# Substitutions in a helical minibinder against an archaeal HEPN domain protein

The starting design was a 65-residue minibinder that laid two helices and their connecting loop against an archaeal HEPN domain protein.

Target: MSEEIFIISKNPIRAKALLDMAKERLEDIKKETKTYKIIEQYYEVAKEIIISLMYSNGFKTLSHKLLIEYLEKNYSKFFDREEFILIDELRRLRNGIVYYGKRIDSIFLRNKESQIKKVINKLLKVCRDNSRESS

Starting design: HLSEAEKARIRREIAILKAQLKAIFKRLQELYAIFGGQGIDPESIRLEAEYTAINDRVHVLEDKL

The predicted pose of the binder on its target:
């Protein structure tokens, strides 16, 4: 067991609640106009989906980096290397925004938003496939 | 661009913060064994918030190096 990853009882109810919240947040992004808020919300969506996967499998972490490592270790066949790099870039941008008030140029979203959406859709597909295996 | 002195200061701060995280992680393991890892008991709520804040700080500092 990783020092920073907890083994807990599987929690499908909390996993579903987080997934539903992530889907609602994803729709709400369409209403946002500020680049930094859109980036924060995209990262939050990805985080909630990964936490949902962890809860349904009986794991918990309080570390943003370990969320990405968990996905890499257990779901690497579903994602390209560049997609893990993109999630980590969102994490770093979110930290710059939250702790330093960093302003992000809108060109970032013009260049990367399609790829971000693709990664999020893959995360959602992984959740659907994980649910079907448990039935 | 960080100087070597600035990098050394950052590494020392990270080491202090990681020691705090280790202590909190150990206590949370004990609480999760009692309460199932839901994090809804008052001590877990406080410690999870503290862990998250400290861990975010560590990663922000690491990203500077």
């Amino acid at each position: 067991m990783s020092e920073e990853i907890f083994i807990i009882s599987k929690n499908p109810i909390r996993a579903k609640a987080l997934l539903d919240m992530a889907k609602e947040r994803l729709e709400d992004i369409k209403k946002e106009t500020k680049t930094y808020k859109i980036i924060e919300q995209y990262y939050e969506v990805a985080k909630e989906i990964i936490i949902s996967l962890m809860y349904s499998n009986g794991f918990k972490t309080l570390s943003h980096k370990l969320l990405i490592e968990y996905l890499e270790k257990n779901y690497s066949k579903f994602f390209d290397r560049e997609e893990f790099i993109l999630i980590d870039e969102l994490r770093r941008l979110r930290n710059g925004i939250v702790y330093y008030g960093k302003r992000i140029d809108s060109i970032f979203l013009r260049n990367k938003e399609s790829q971000i959406k693709k990664v999020i859709n893959k995360l959602l597909k992984v959740c659907r496939d994980n649910s079907r295996e448990s039935s | 661009h960080l100087s070597e002195a600035e990098k050394a200061r950052i590494r020392r701060e990270i080491a202090i913060l990681k020691a705090q995280l280790k202590a909190i992680f150990k206590r949370l393991q004990e609480l999760y064994a009692i309460f199932g890892g839901q994090g809804i008991d008052p001590e877990s709520i406080r410690l999870e918030a503290e862990y998250t804040a400290i861990n975010d700080r560590v990663h922000v500092l690491e990203d500077k190096l």

On the binder's first helix, Phe25, Leu28, Gln29 and Tyr32 gathered around target Phe6. Binder Tyr32, Gly37 and Glu48 converged on target Lys60. Further along the second helix, Asp56, Glu62 and Asp63 formed salt bridges with target Arg94, Lys65 and Arg91, respectively.

All structures and binding effects described here were computed, not observed experimentally. Each mutant was made from and compared with the current lead, initially the starting design.

## F25L+Y32V+D56E

This mutant was predicted to bind more weakly. Leu25 and Val32 still touched target Phe6, but contacts with target Ile5 and Lys60 disappeared at those positions. Glu56 kept the salt bridge but lost the hydrogen bond to target His64. Smaller side chains may have covered the surface less well, although no substitution was isolated.

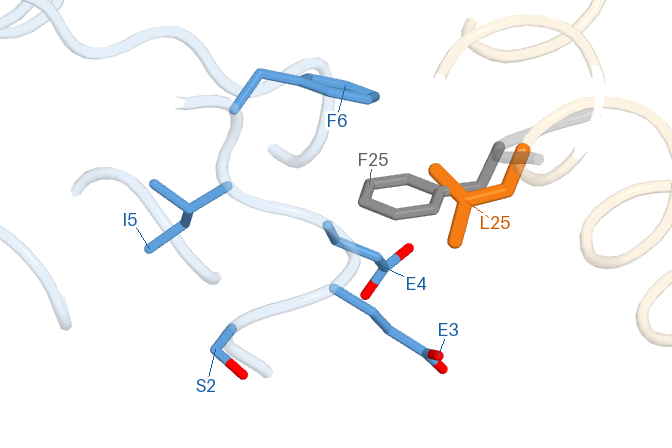
F25L near target Ser2 through Phe6, with the old side chain gray, the new one orange and target residues blue. Only one of the repeated predictions is pictured each time, with dashes for its possible hydrogen bonds; the discussion ignores those that don't recur across predictions.

## E48K

E48K was expected to reduce affinity sharply, and no reliable pose emerged. Binder Glu48 had paired with target Lys60 and rested against Leu62. Reversing its charge probably replaced attraction with repulsion.

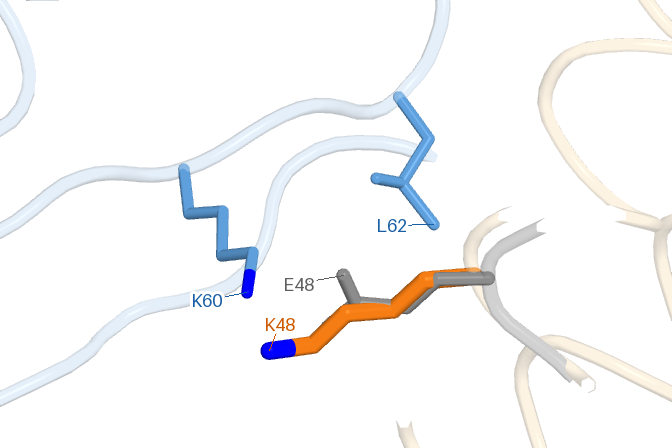
E48K overlaid on the earlier pose, beside target Lys60 and Leu62.

## E48Q+A53F+R57Y

The combination was predicted to bind worse. Gln48 still touched target Leu62, but offered Lys60 a neutral hydrogen bond instead of a salt bridge, a plausible cost. The new aromatic rings at binder positions 53 and 57 only grazed target Tyr99.

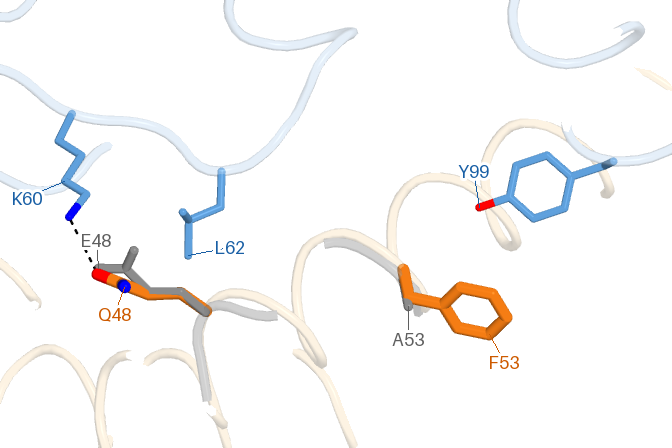
E48Q and A53F with target Lys60, Leu62 and Tyr99.

## G37F+Y51F+E62G

These substitutions were predicted to make binding much weaker, leaving no dependable pose. Binder Gly37 had contacted target Lys60 through its backbone, Tyr51 had leaned on Leu62, and Glu62 had paired with Lys65. Loop crowding, a lost hydroxyl or a helix-loosening glycine could each have contributed.

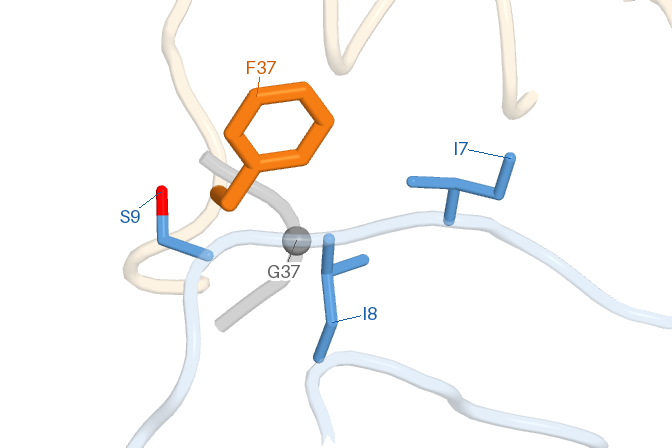
G37F overlaid on the earlier pose, near target Ile7, Ile8 and Ser9.

## Q38W+Y51V+E62P

Here too, the mutant was predicted to bind far worse and could not be placed confidently. Binder Gln38 had made a backbone hydrogen bond to target Arg14. Valine shortened the side chain facing target Leu62, while proline removed a charged partner for Lys65 and may have disrupted the helix.

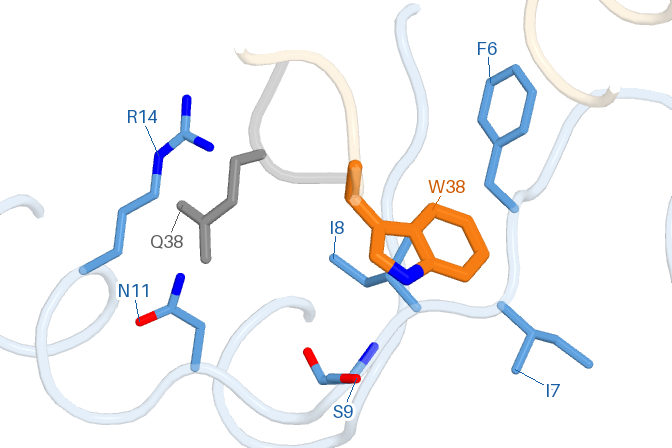
Q38W overlaid on the earlier pose, near target Phe6 through Ser9, Asn11 and Arg14.

## G37A

G37A was expected to enhance affinity and became the current lead. The binder's loop kept its backbone hydrogen bond to target Lys60, and the added methyl group met target Ile8. Alanine apparently supplied hydrophobic contact without crowding the loop.

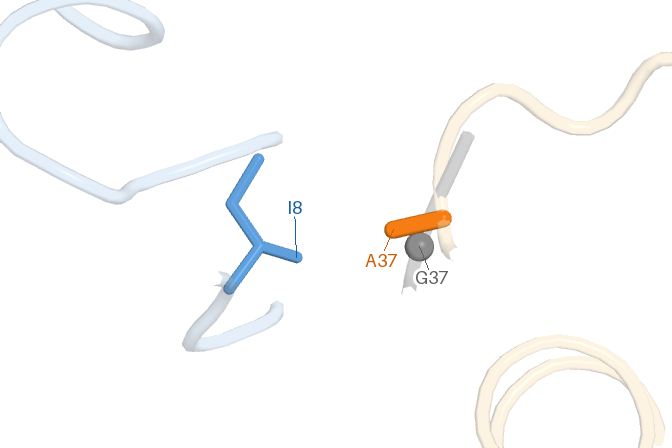
G37A beside target Ile8.

## L21I

With L21I, predicted binding was essentially unchanged, so the lead stood. Leu21, on the binder's first helix, had made no consistent contact, and isoleucine merely brushed target Ser2. A new hydrogen bond from binder His59 to target Glu3 brought no evident benefit.

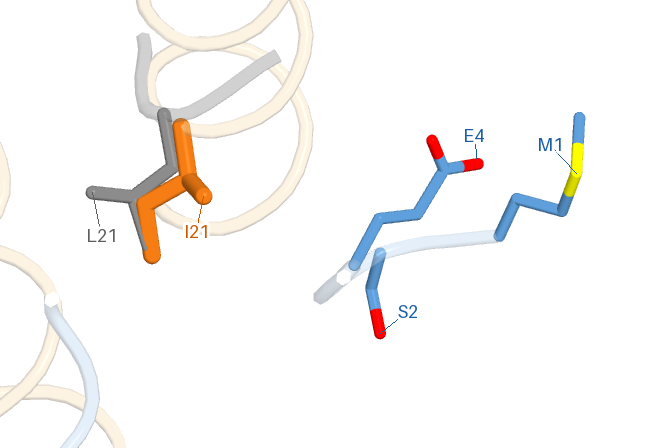
L21I near target Met1, Ser2 and Glu4.

## A53V+V60K

This pair was predicted to bind more weakly. Val53 found no stable partner, while Lys60 of the binder touched target Tyr99 instead of Val60's partners, Asn95 and Tyr100. Binder Asp56 also lost its salt bridge to target Arg94. A long, positive side chain may have suited this arginine-bearing surface poorly.

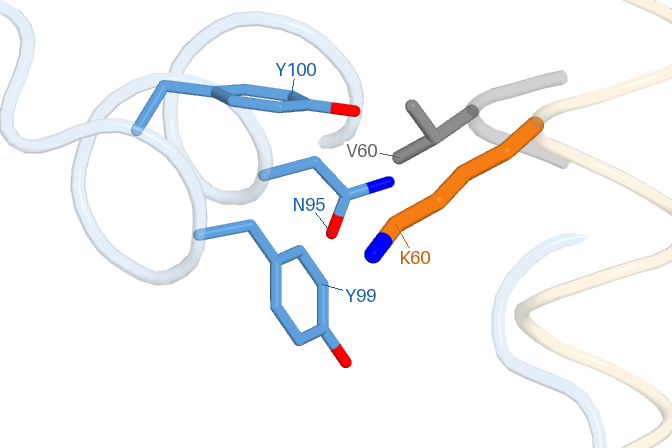
V60K with target Asn95, Tyr99 and Tyr100.

## A37W+D63K

A large reduction in affinity was expected, and the complex had no trustworthy pose. Tryptophan may have overfilled the space where binder Ala37 met target Ile8. Lysine also reversed the charge that had paired with target Arg91, so either substitution could have been responsible.

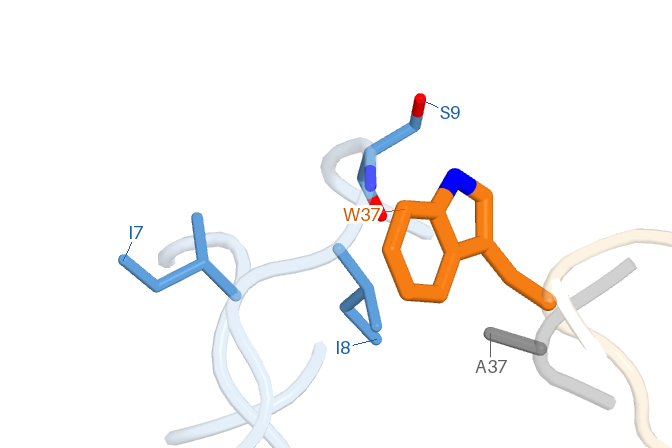
A37W overlaid on the earlier pose, near target Ile7, Ile8 and Ser9.

## F25R

F25R was predicted to bind worse. Phenylalanine had covered target Glu4, Ile5 and Phe6, whereas arginine touched only Ser2. Binder Leu28 and Gln29 also lost Phe6, suggesting that the ring supported a wider packing cluster. New contacts from binder Gln38 did not compensate.

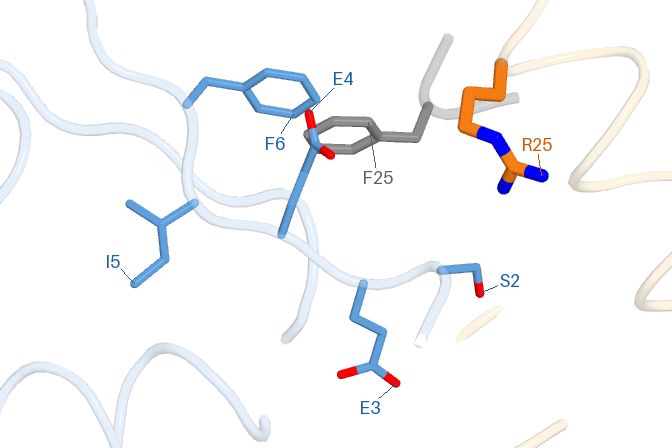
F25R beside target Ser2 through Phe6.

## D56S+D63E

Together, these substitutions were expected to reduce affinity. Neither new residue held a consistent contact, so the salt bridges to target Arg94 and Arg91 vanished, and the binder shifted. Glu63 retained its negative charge, but that was insufficient alongside Ser56.

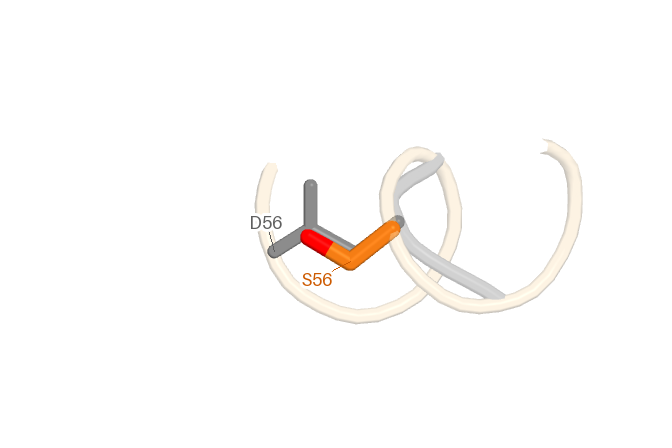
D56S with the old binder overlaid on the new pose and no target residue close enough to draw.

## K18D+E48D+Y51F

The mutant was predicted to bind much more weakly, with its placement unresolved. Binder Lys18 had lacked a regular partner, while Glu48 and Tyr51 had both touched target Leu62. The shorter Asp48 may have struggled to reach target Lys60, though the other substitutions prevented a firm conclusion.

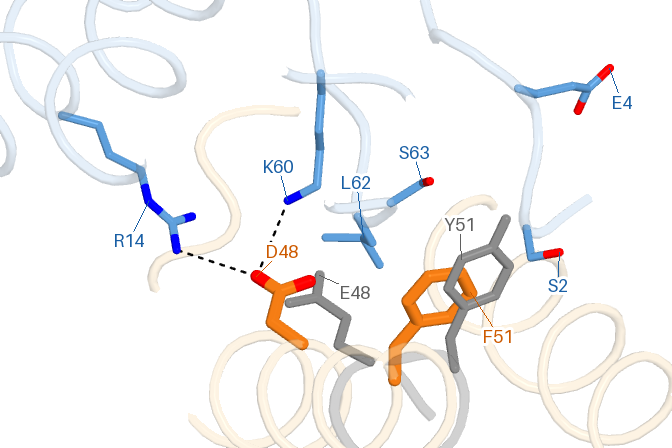
E48D and Y51F with target Ser2, Glu4, Arg14, Lys60, Leu62 and Ser63.

## L21F+F25R+D56N

Far worse binding was predicted, again without a credible pose. Besides enlarging binder position 21, the mutant removed both the ring against target Phe6 and the charge facing Arg94. Disturbing both regions may explain why it fared worse than F25R alone.

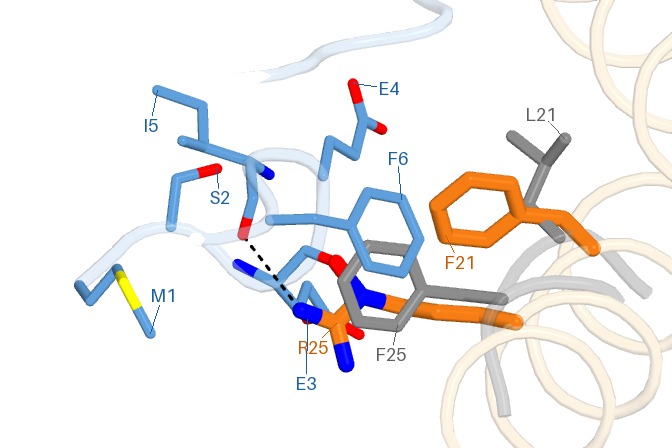
F25R and L21F near target Met1 through Phe6.

## K18R+T52S+N55S

This mutant was predicted to bind more tightly and became the current lead. Binder Arg18 gained a hydrogen bond to target Ser2, while Ser55 bonded to both Glu3 and Ser63. Ser52, like threonine, remained marginal. Binder Leu21, Tyr51 and His59 also engaged target Glu3, suggesting that a better-held N-terminus underlay the shared gain.

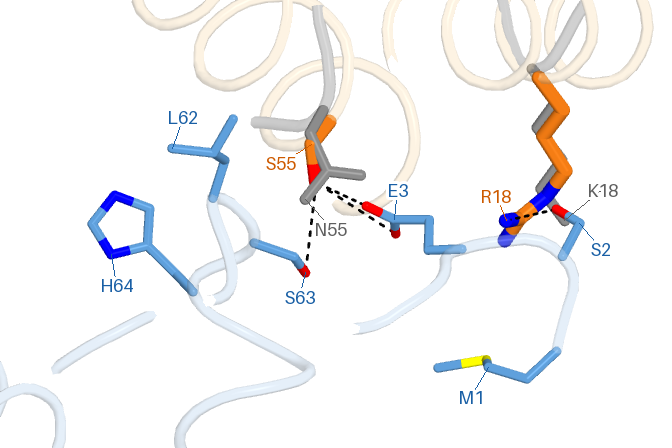
N55S and K18R with target Met1, Ser2, Glu3, Leu62, Ser63 and His64.

## F25R+Q38N+S52L

The substitutions were expected to reduce affinity greatly. Arg25 formed a salt bridge with target Glu3, Asn38 made a backbone hydrogen bond to Lys60, and Leu52 met Leu62 and His64. However, binder positions 25 and 28 both lost target Phe6, and the Leu21 and Tyr51 contacts with Glu3 broke. The new interactions apparently could not offset these losses.

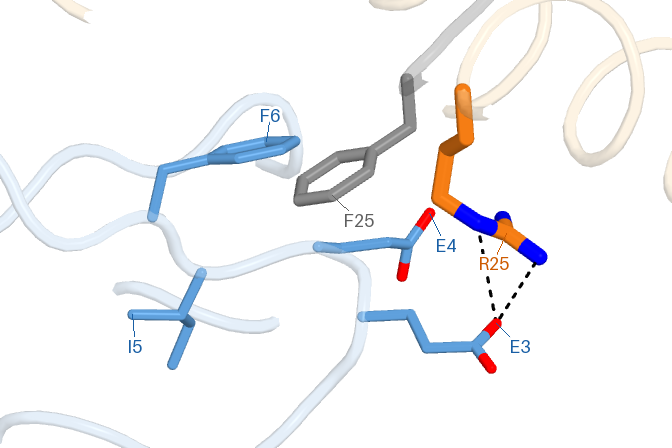
F25R with target Glu3 through Phe6.

## Y32K

Y32K was predicted to bind far more weakly. Tyrosine had spanned target Phe6 and Lys60, hydrogen-bonding to the latter, but lysine only reached the backbone of Ile7. Binder Ala37 also lost target Ile8 and Lys60. The aromatic ring and its hydroxyl probably helped seat this whole region.

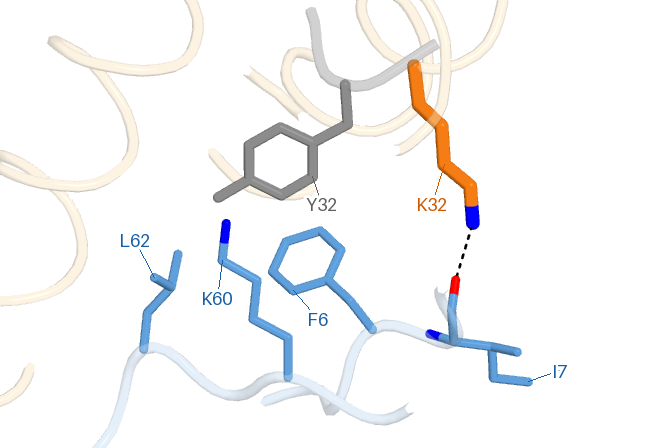
Y32K near target Phe6, Ile7, Lys60 and Leu62.

## R18S+S52I

The pair was expected to enhance affinity and became the current lead. Ser18 preserved the hydrogen bond to target Ser2, showing that this contact did not require arginine. Ile52 settled against target Leu62, which serine had scarcely reached. Added hydrophobic packing was a plausible explanation, although neither substitution was tested alone.

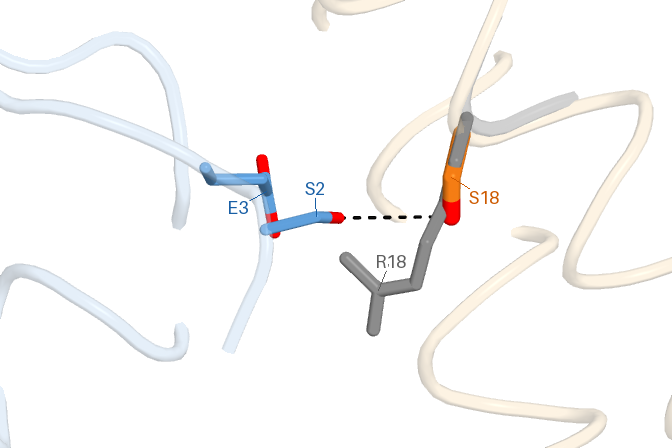
R18S beside target Ser2 and Glu3.

## The final design

The best design carried K18S+G37A+T52I+N55S. It was predicted to bind much more tightly than the starting design, with a confidently modelled interface.

Final design: HLSEAEKARIRREIAILSAQLKAIFKRLQELYAIFGAQGIDPESIRLEAEYIAISDRVHVLEDKL

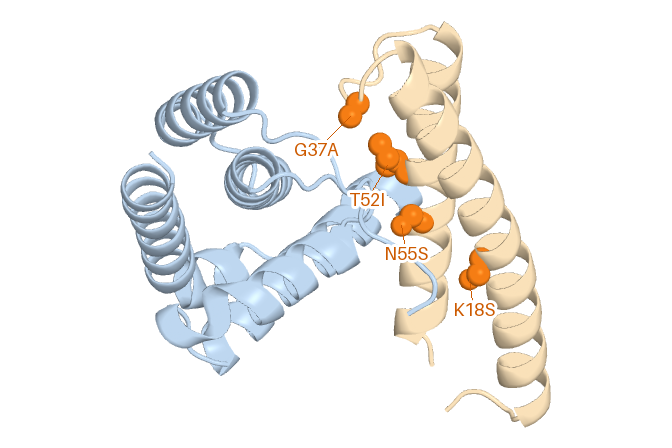
The final complex, with the target pale blue, the binder pale orange and side chains differing from the start as orange spheres.

## What this target wants from a binder

The predictions favored aromatic binder residues, Phe25 and Tyr32, around target Phe6, supported by Leu28 and Gln29. Target Lys60 was best served by the charge of binder Glu48, the hydroxyl of Tyr32 and the backbone of Ala37, whose small side chain also met target Ile8.

Evidence elsewhere came from combined substitutions. It favored binder Tyr51 and Ile52 against target Leu62, and small polar residues at 18 and 55 for target Ser2 and Glu3. It also supported aspartates at 56 and 63 opposite target Arg94 and Arg91, with a compact Val60 beside Asn95 and Tyr100.

The clearest choices to avoid were Arg25, Lys32 and Lys48, each predicted to weaken binding on its own. Bulky rings at 37, lysine at 60 or 63, and glycine or proline at 62 appeared only in poorer combinations and warranted caution.